The target is the flagellar assembly protein FliH from Geoalkalibacter: MAVRAPVVESPRGEDSGGETAAQGISEEQLAEAYQRGREEALAEAGANLVSAADALGEALREISRLREGTLRRSTEDMVRLVMVIAEQVIGAEIATRPEFVLETLKQAMHHALKTDEYQVRVHPDDLAVVTDNKPLFMAAVSGLKNIRLETDPAITRGGCVVESQLGQVDATLDSRLDEIRRSLLAHLEES

The starting design is a 65-residue minibinder: SRSKYEALREALSFLAEEMGDEMVEMFISALPNDGILERALEVAKEEGDERIARILERELEKRRR

In silico complex, binder last:
Amino acid sequence: MAVRAPVVESPRGEDSGGETAAQGISEEQLAEAYQRGREEALAEAGANLVSAADALGEALREISRLREGTLRRSTEDMVRLVMVIAEQVIGAEIATRPEFVLETLKQAMHHALKTDEYQVRVHPDDLAVVTDNKPLFMAAVSGLKNIRLETDPAITRGGCVVESQLGQVDATLDSRLDEIRRSLLAHLEES
Amino acid sequence: SRSKYEALREALSFLAEEMGDEMVEMFISALPNDGILERALEVAKEEGDERIARILERELEKRRR
């Protein structure tokens, strides 16, 4: 019962010479002013919090856009690096394996529309190897009567172009590598 | 030379990690010579790169059909 006496006795404010008579303001008027001030401060703090959250959200969205752009450019450079390495591997194979062009030609003839005569263009440095192996290609294609071999210094070693009356197969290394490069870069744009 | 194939294997592994196995498969399927794939596979096996070795083996198997 007497346990609550200490809680209630926090009054310093009821001295008779206090504040009330000096200003003519009732305790009710003072309480209402205090409540209005508190409500206004809480509303202002709430609005500031919402504004700060909105600003943070915009900054996070901006950071996300910047990171994606940076990642995309890095991936494009990576594809270019892979292509350079692949070109160097192919170049090394051509330099050390004079028969490289024979594999290219075999595949190109398999894709060509069947006819009894083909015209094949290769780099001048590949002519001897293809000429020495001409009987192999004549035997491999049924009904083939002739292969005319020509040189074209614009064709990179290891590549070839196979032509006939029915069309052509461009098996040049430059065209193949450009197709790969374009396909990889196009895939990056779609993803 | 073998050092170029080591660089190629590393580049393919990097491509797989960044863009997925499908991109490596697309790249490899367009390479113009089975011998290049065979030598790259040899290097991938020597270096213990099972991911790249498996992709190369799959493409070589497709080409032999």
């Amino acid at each position: 019962m007497a346990v609550r006496a200490p809680v209630v006795e926090s009054p310093r404010g009821e001295d008779s010479g206090g504040e009330t008579a000096a200003q003519g303001i009732s305790e009710e008027q003072l309480a209402e002013a205090y409540q209005r001030g508190r409500e206004e401060a809480l509303a202002e703090a709430g609005a500031n919090l919402v504004s700060a959250a909105d600003a943070l959200g915009e900054a996070l969205r901006e950071i996300s856009r910047l990171r994606e752009g940076t990642l995309r450019r890095s991936t494009e450079d990576m594809v270019r690096l892979v292509m350079v390495i692949a070109e160097q591997v192919i170049g090394a194979e051509i330099a050390t394996r004079p028969e490289f062009v024979l594999e290219t030609l075999k595949q190109a003839m398999h894709h060509a529309l069947k006819t009894d005569e083909y015209q094949v263009r290769v780099h001048p440095d590949d002519l001897a190897v293809v000429t020495d192996n001409k009987p192999l290609f004549m035997a491999a294609v049924s009904g083939l009567k002739n292969i005319r071999l020509e040189t074209d210094p614009a064709i990179t070693r290891g590549g070839c172009v196979v032509e006939s009356q029915l069309g052509q197969v461009d098996a040049t290394l430059d065209s193949r590598l450009d197709e790969i490069r374009r396909s990889l870069l196009a895939h990056l744009e779609e993803s | 030379s073998r050092s170029k194939y080591e660089a190629l294997r590393e580049a393919l592994s990097f491509l797989a990690e960044e863009m997925g196995d499908e991109m490596v498969e697309m790249f490899i399927s367009a390479l113009p010579n089975d011998g290049i794939l065979e030598r790259a596979l040899e290097v991938a096996k020597e270096e213990g790169d099972e991911r790249i070795a498996r992709i190369l083996e799959r493409e070589l198997e497709k080409r032999r059909r």

The site is largely helical and hydrophobic. The binder's first helix lies along target M78, I85 and V89, and its second covers target V82, A86, I180 and L184. The following loop and third helix reach target I90 and F100, beside the charged E93, R97 and E103. All structures and effects on binding described here are computed, not measured.

## Position 5

What does Y5→Q do in the binder's first helix? It is predicted to be deleterious. Tyrosine rests against target V89 and E93 and hydrogen-bonds to the latter, while the glutamine candidate cannot be placed reliably. Glutamine can also form hydrogen bonds, so the ring's reach and surface probably matter.

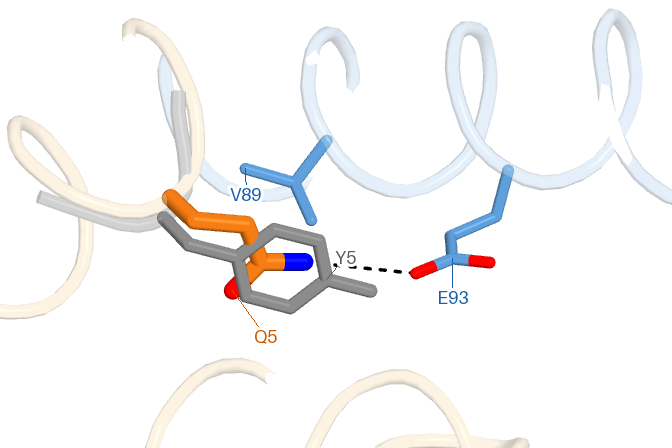
Y5→Q beside target V89 and E93, with the old side chain gray, the new one orange and target residues blue. Only one of the repeated predictions is pictured each time, with dashes for its possible hydrogen bonds; only those that persist from model to model count as bonds in the text.

## Positions 8 and 31

How does L8→N/L31→M fare? The prediction is strongly deleterious. In the parent, the best design so far, L8 sits on target I85 and V89, and L31 grazes target I180. The candidate has no dependable binding mode. A polar amide on a hydrophobic patch is a plausible cause, but the two replacements are not separated here.

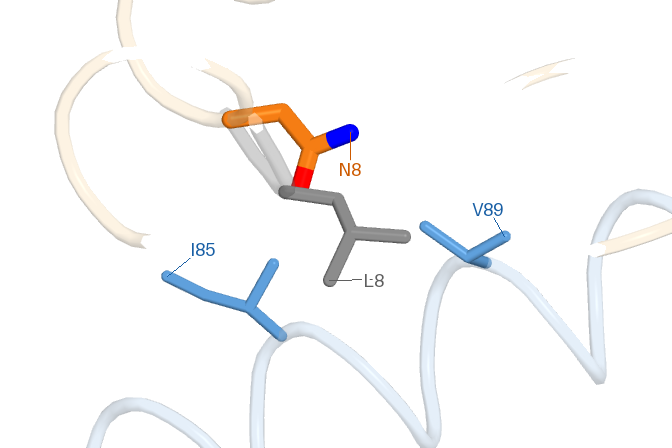
L8→N, laid onto the parent's pose, near target I85 and V89.

## Position 39

And R39→N, in the third helix? This is predicted to be deleterious. Arginine forms a salt bridge with target E93 and lies against the like-charged R97, whereas asparagine hardly reaches E93. The lost interactions apparently outweigh any relief from repulsion.

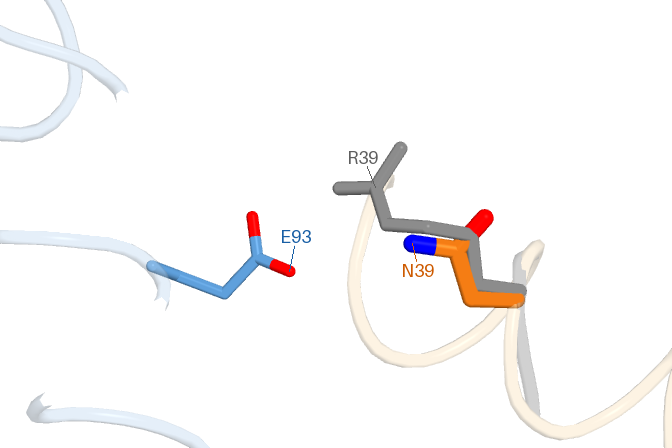
R39→N near target E93, with the parent laid onto the new pose.

## Position 33

What follows from N33→G in the loop? The replacement is predicted to be beneficial, and this candidate becomes the parent. Asparagine contacts target F100 and hydrogen-bonds to E103, while glycine only skims both. Among other shifts, binder P32 gains target F100, and binder M19 trades target T75 for H187. Glycine's flexibility or small size may let the loop settle better.

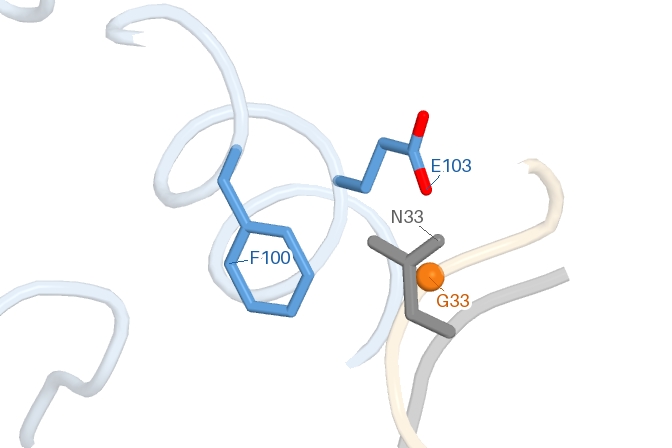
N33→G beside target F100 and E103.

## Position 8

Does L8→V make a difference? It is predicted to be severely deleterious. Leucine's packing against target I85 and V89 gives way to an uncertain pose. Hydrophobicity alone seems insufficient, as valine is shorter and its β-branching suits a helix less well.

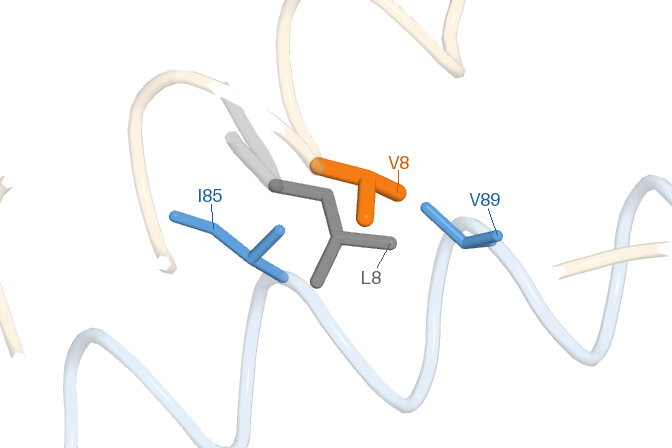
L8→V beside target I85 and V89.

## Position 11

What about A11→I, a turn further along? The predicted effect is deleterious. Alanine touches target V82, and isoleucine adds L81, but binder A7 loses target I85 as other contacts shift. The extra bulk may nudge the first helix out of place.

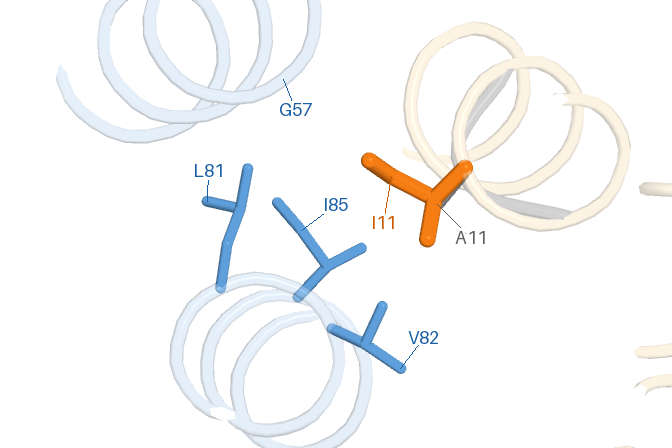
A11→I among target G57, L81, V82 and I85, with the parent laid onto the new pose.

## Positions 7 and 30

How does A7→Y/A30→L compare with the parent? The pair is predicted to be deleterious. Binder A7 meets target I85, whereas tyrosine reaches target A53, L56, G57 and L60. Position 30 touches target I180 either way. Touching more of the target need not mean fitting it better.

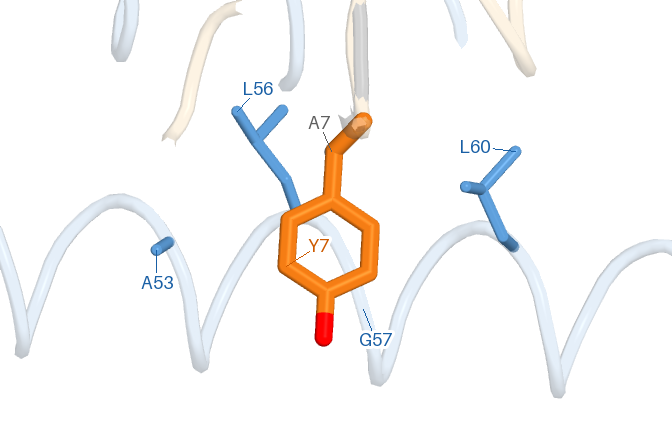
A7→Y near target A53, L56, G57 and L60, with the parent laid onto the new pose.

## Position 8 again

What happens with L8→E? A strongly deleterious effect is predicted. The contacts with target I85 and V89 are replaced by no trustworthy arrangement, plausibly because burying a charge there is costly. Together with the asparagine and valine candidates, this suggests a need for both leucine's shape and its nonpolar character.

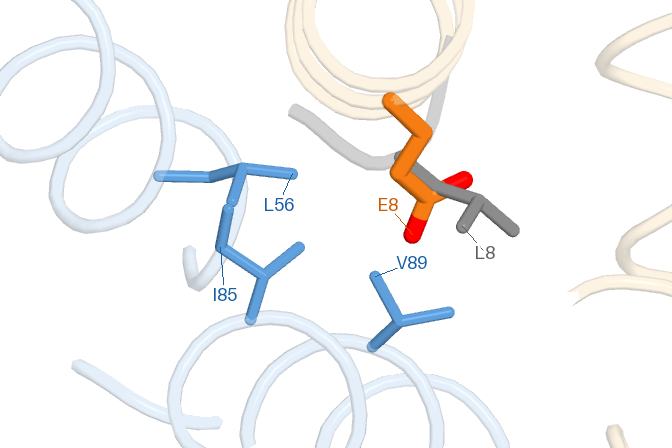
L8→E beside target L56, I85 and V89.

## Positions 15 and 27

Where does L15→I/F27→M lead? It is predicted to be highly deleterious. Binder L15 and F27 both press on target V82 and L184, with F27 also covering I180, and the candidate's placement is uncertain. Both replacements stay hydrophobic, so shape is the likely issue, though neither can be blamed alone.

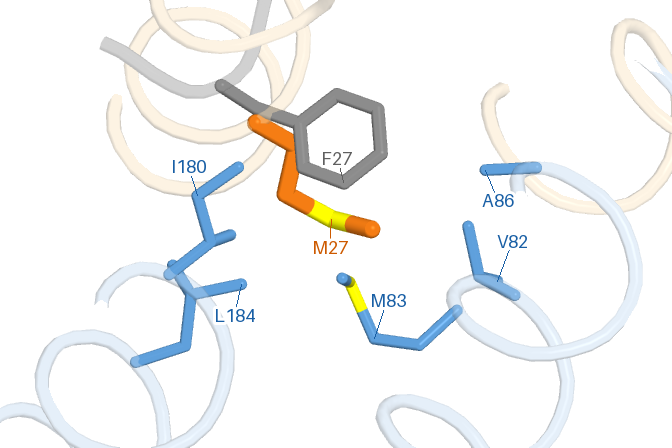
F27→M among target V82, M83, A86, I180 and L184.

## Position 33 again

What does adding a methyl group through G33→A do? The prediction is deleterious. Alanine meets target F100 and E103 more fully than glycine, but the backbone of binder D34 loses its hydrogen bond to target E103. With glycine ahead of both alanine and asparagine, this turn seems to prefer no side chain.

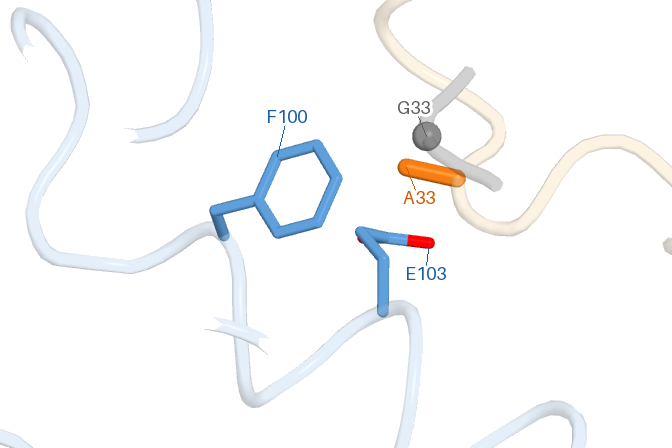
G33→A beside target F100 and E103.

## Positions 26 and 35

What comes of M26→E/G35→Y? The pair is predicted to be beneficial, and both are carried forward. In the second helix, methionine's packing against target S183 becomes a hydrogen bond from glutamate. In the third, tyrosine lies against target E93 and R97, where glycine has no steady contact. Binder R39 loses both its salt bridge to target E93 and its closeness to R97. Either replacement, or both, could account for the gain.

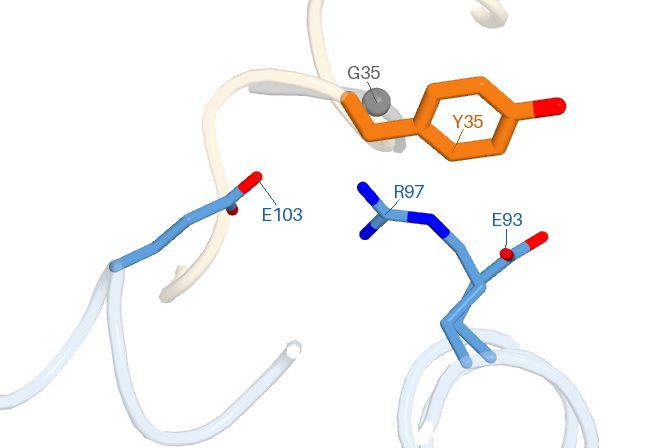
G35→Y beside target E93, R97 and E103.

## Position 26

Does E26→Q change the picture? It is predicted to be neutral, and the parent keeps glutamate. The hydrogen bond to target S183 fades to a glancing contact, which suggests that neither this bond nor the charge contributes much.

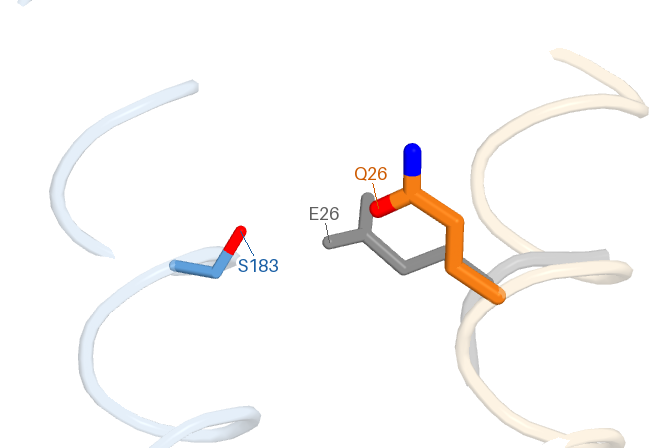
E26→Q beside target S183.

## Position 32

How does the loop respond to P32→L? A beneficial effect is predicted, making this candidate the parent. Proline contacts target I90, F100 and L173, and leucine keeps only I90. However, binder L31 now engages target R176 and L177, and binder E26 reaches target I180, although binder A30 and I36 lose some packing. Releasing proline's backbone constraint may let its neighbours sit better.

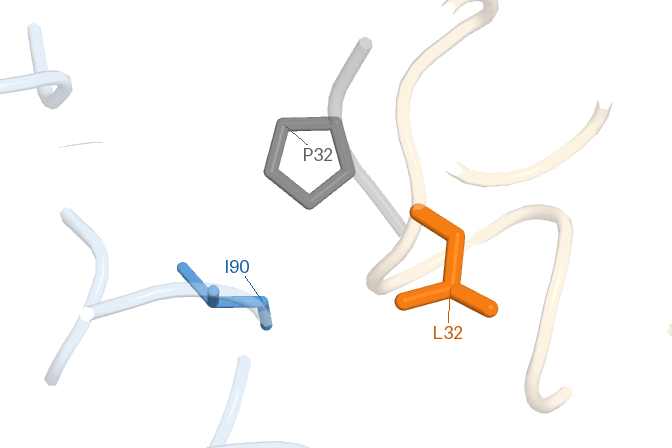
P32→L near target I90, with the parent laid onto the new pose.

## Position 27

What is the effect of F27→W? It is predicted to be strongly deleterious. Tryptophan keeps phenylalanine's contacts with target V82, A86, I180 and L184 and adds M83, but binder E26 loses target I180 and S183. The larger ring may wedge part of the second helix away.

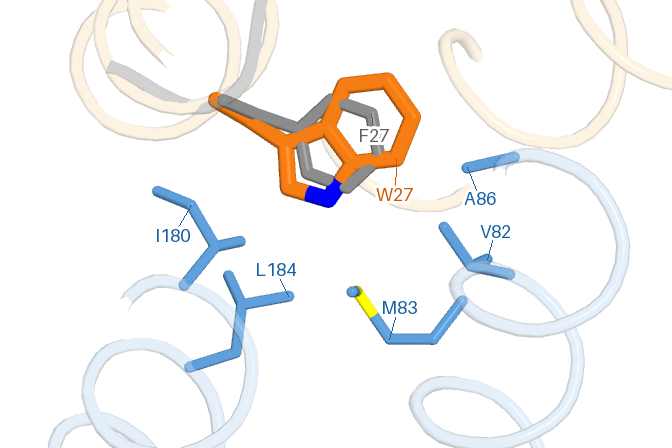
F27→W among target V82, M83, A86, I180 and L184.

## Position 30

And A30→L by itself? The prediction is neutral, so alanine stays. A backbone hydrogen bond to target R176 is exchanged for packing against E179 and I180. This points toward A7→Y as the trouble in the earlier pair, though the parent has since changed.

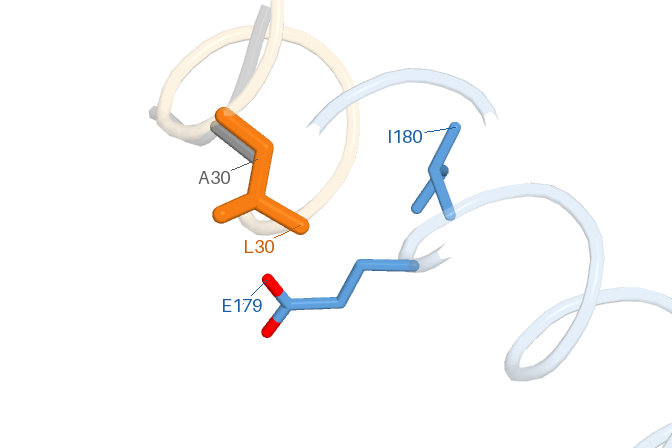
A30→L beside target E179 and I180.

## Positions 26 and 34

What does E26→F/D34→T bring? The combination is predicted to be severely deleterious. Phenylalanine retains target I180 but cannot hydrogen-bond to S183, while threonine adds a side-chain bond to target E103. Binder R63 gains a salt bridge to that same glutamate, but binder Y5 and Y35 lose hydrogen bonds to target E93 and E103, respectively. These mixed changes do not clearly explain so large a drop.

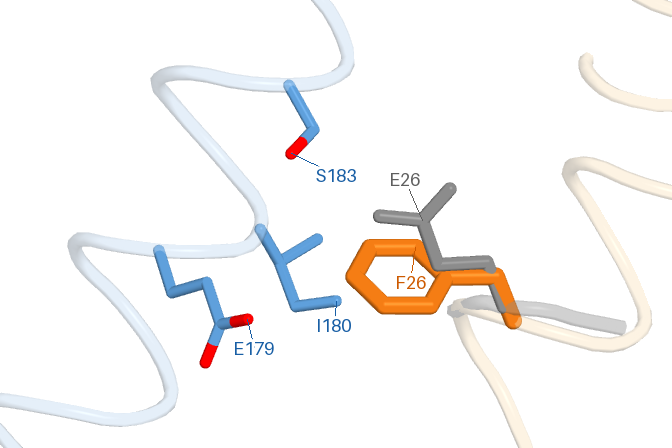
E26→F beside target E179, I180 and S183.

## Position 11 again

How does A11→F turn out? It is predicted to be highly deleterious. Alanine nestles against target V82 and I85, whereas the phenylalanine candidate finds no reliable pose. Like isoleucine, the ring probably needs more room than this spot offers.

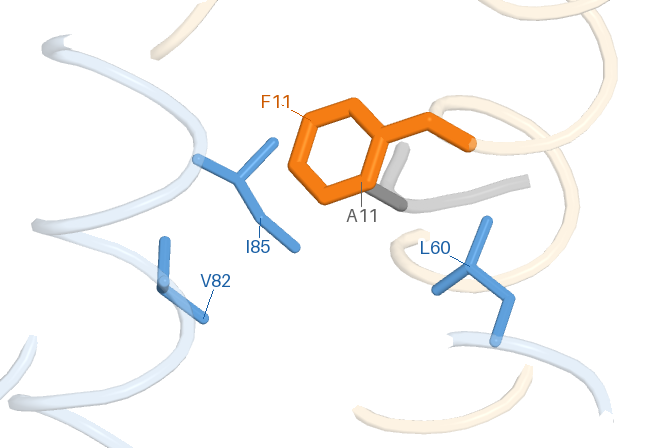
A11→F beside target L60, V82 and I85.

## Position 23

What about M23→Y, in the second helix? The predicted effect is strongly deleterious. Tyrosine preserves methionine's contacts with target L184 and H187 and adds a hydrogen bond to H187, while binder F27 gains target M83. The contacts do not explain this result.

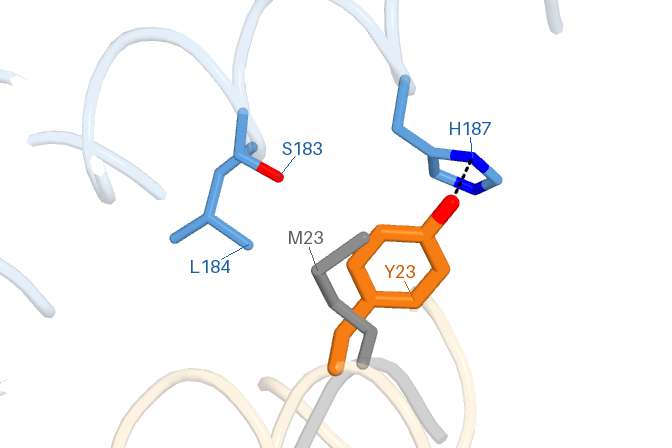
M23→Y beside target S183, L184 and H187.

## What the target favors

The best design carries M26→E/P32→L/N33→G/G35→Y, has a confidently modelled interface, and is predicted to bind far better than the start: SRSKYEALREALSFLAEEMGDEMVEEFISALLGDYILERALEVAKEEGDERIARILERELEKRRR

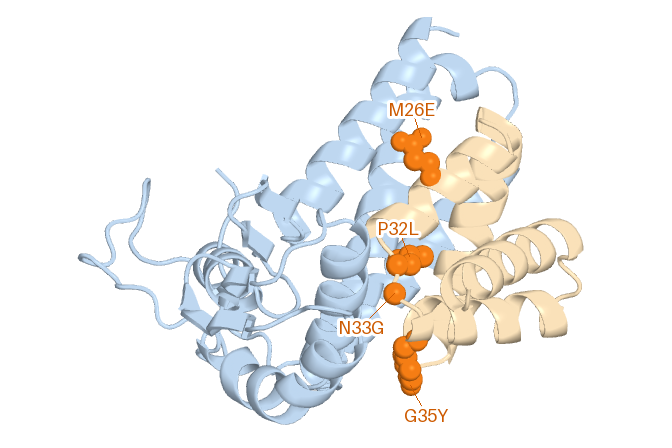
The final complex, with the target pale blue, the binder pale orange and side chains that differ from the start as orange spheres.

The predictions favor a closely fitted hydrophobic core: binder L8 on target V89, a small A11 against target V82 and I85, and binder L15, M23 and F27 around target L184. Leucine suits position 8, methionine 23 and phenylalanine 27, while the evidence for L15 comes only from a paired replacement.

At the charged edge, they favor binder Y5 against target E93, and arginine over asparagine at 39 in the starting context. The loop does best with leucine at 32 and glycine at 33. Binder Y35, against target E93 and R97, is favored in combination with E26, where glutamine serves about equally well. Position 30 accepts alanine or leucine.

The predictions argue against a shorter or polar side chain at binder position 8, added bulk at 11, tyrosine at 23, tryptophan at 27, and alanine or asparagine at 33. On this target, they reward side chains that fit the available space more reliably than those that simply add contacts.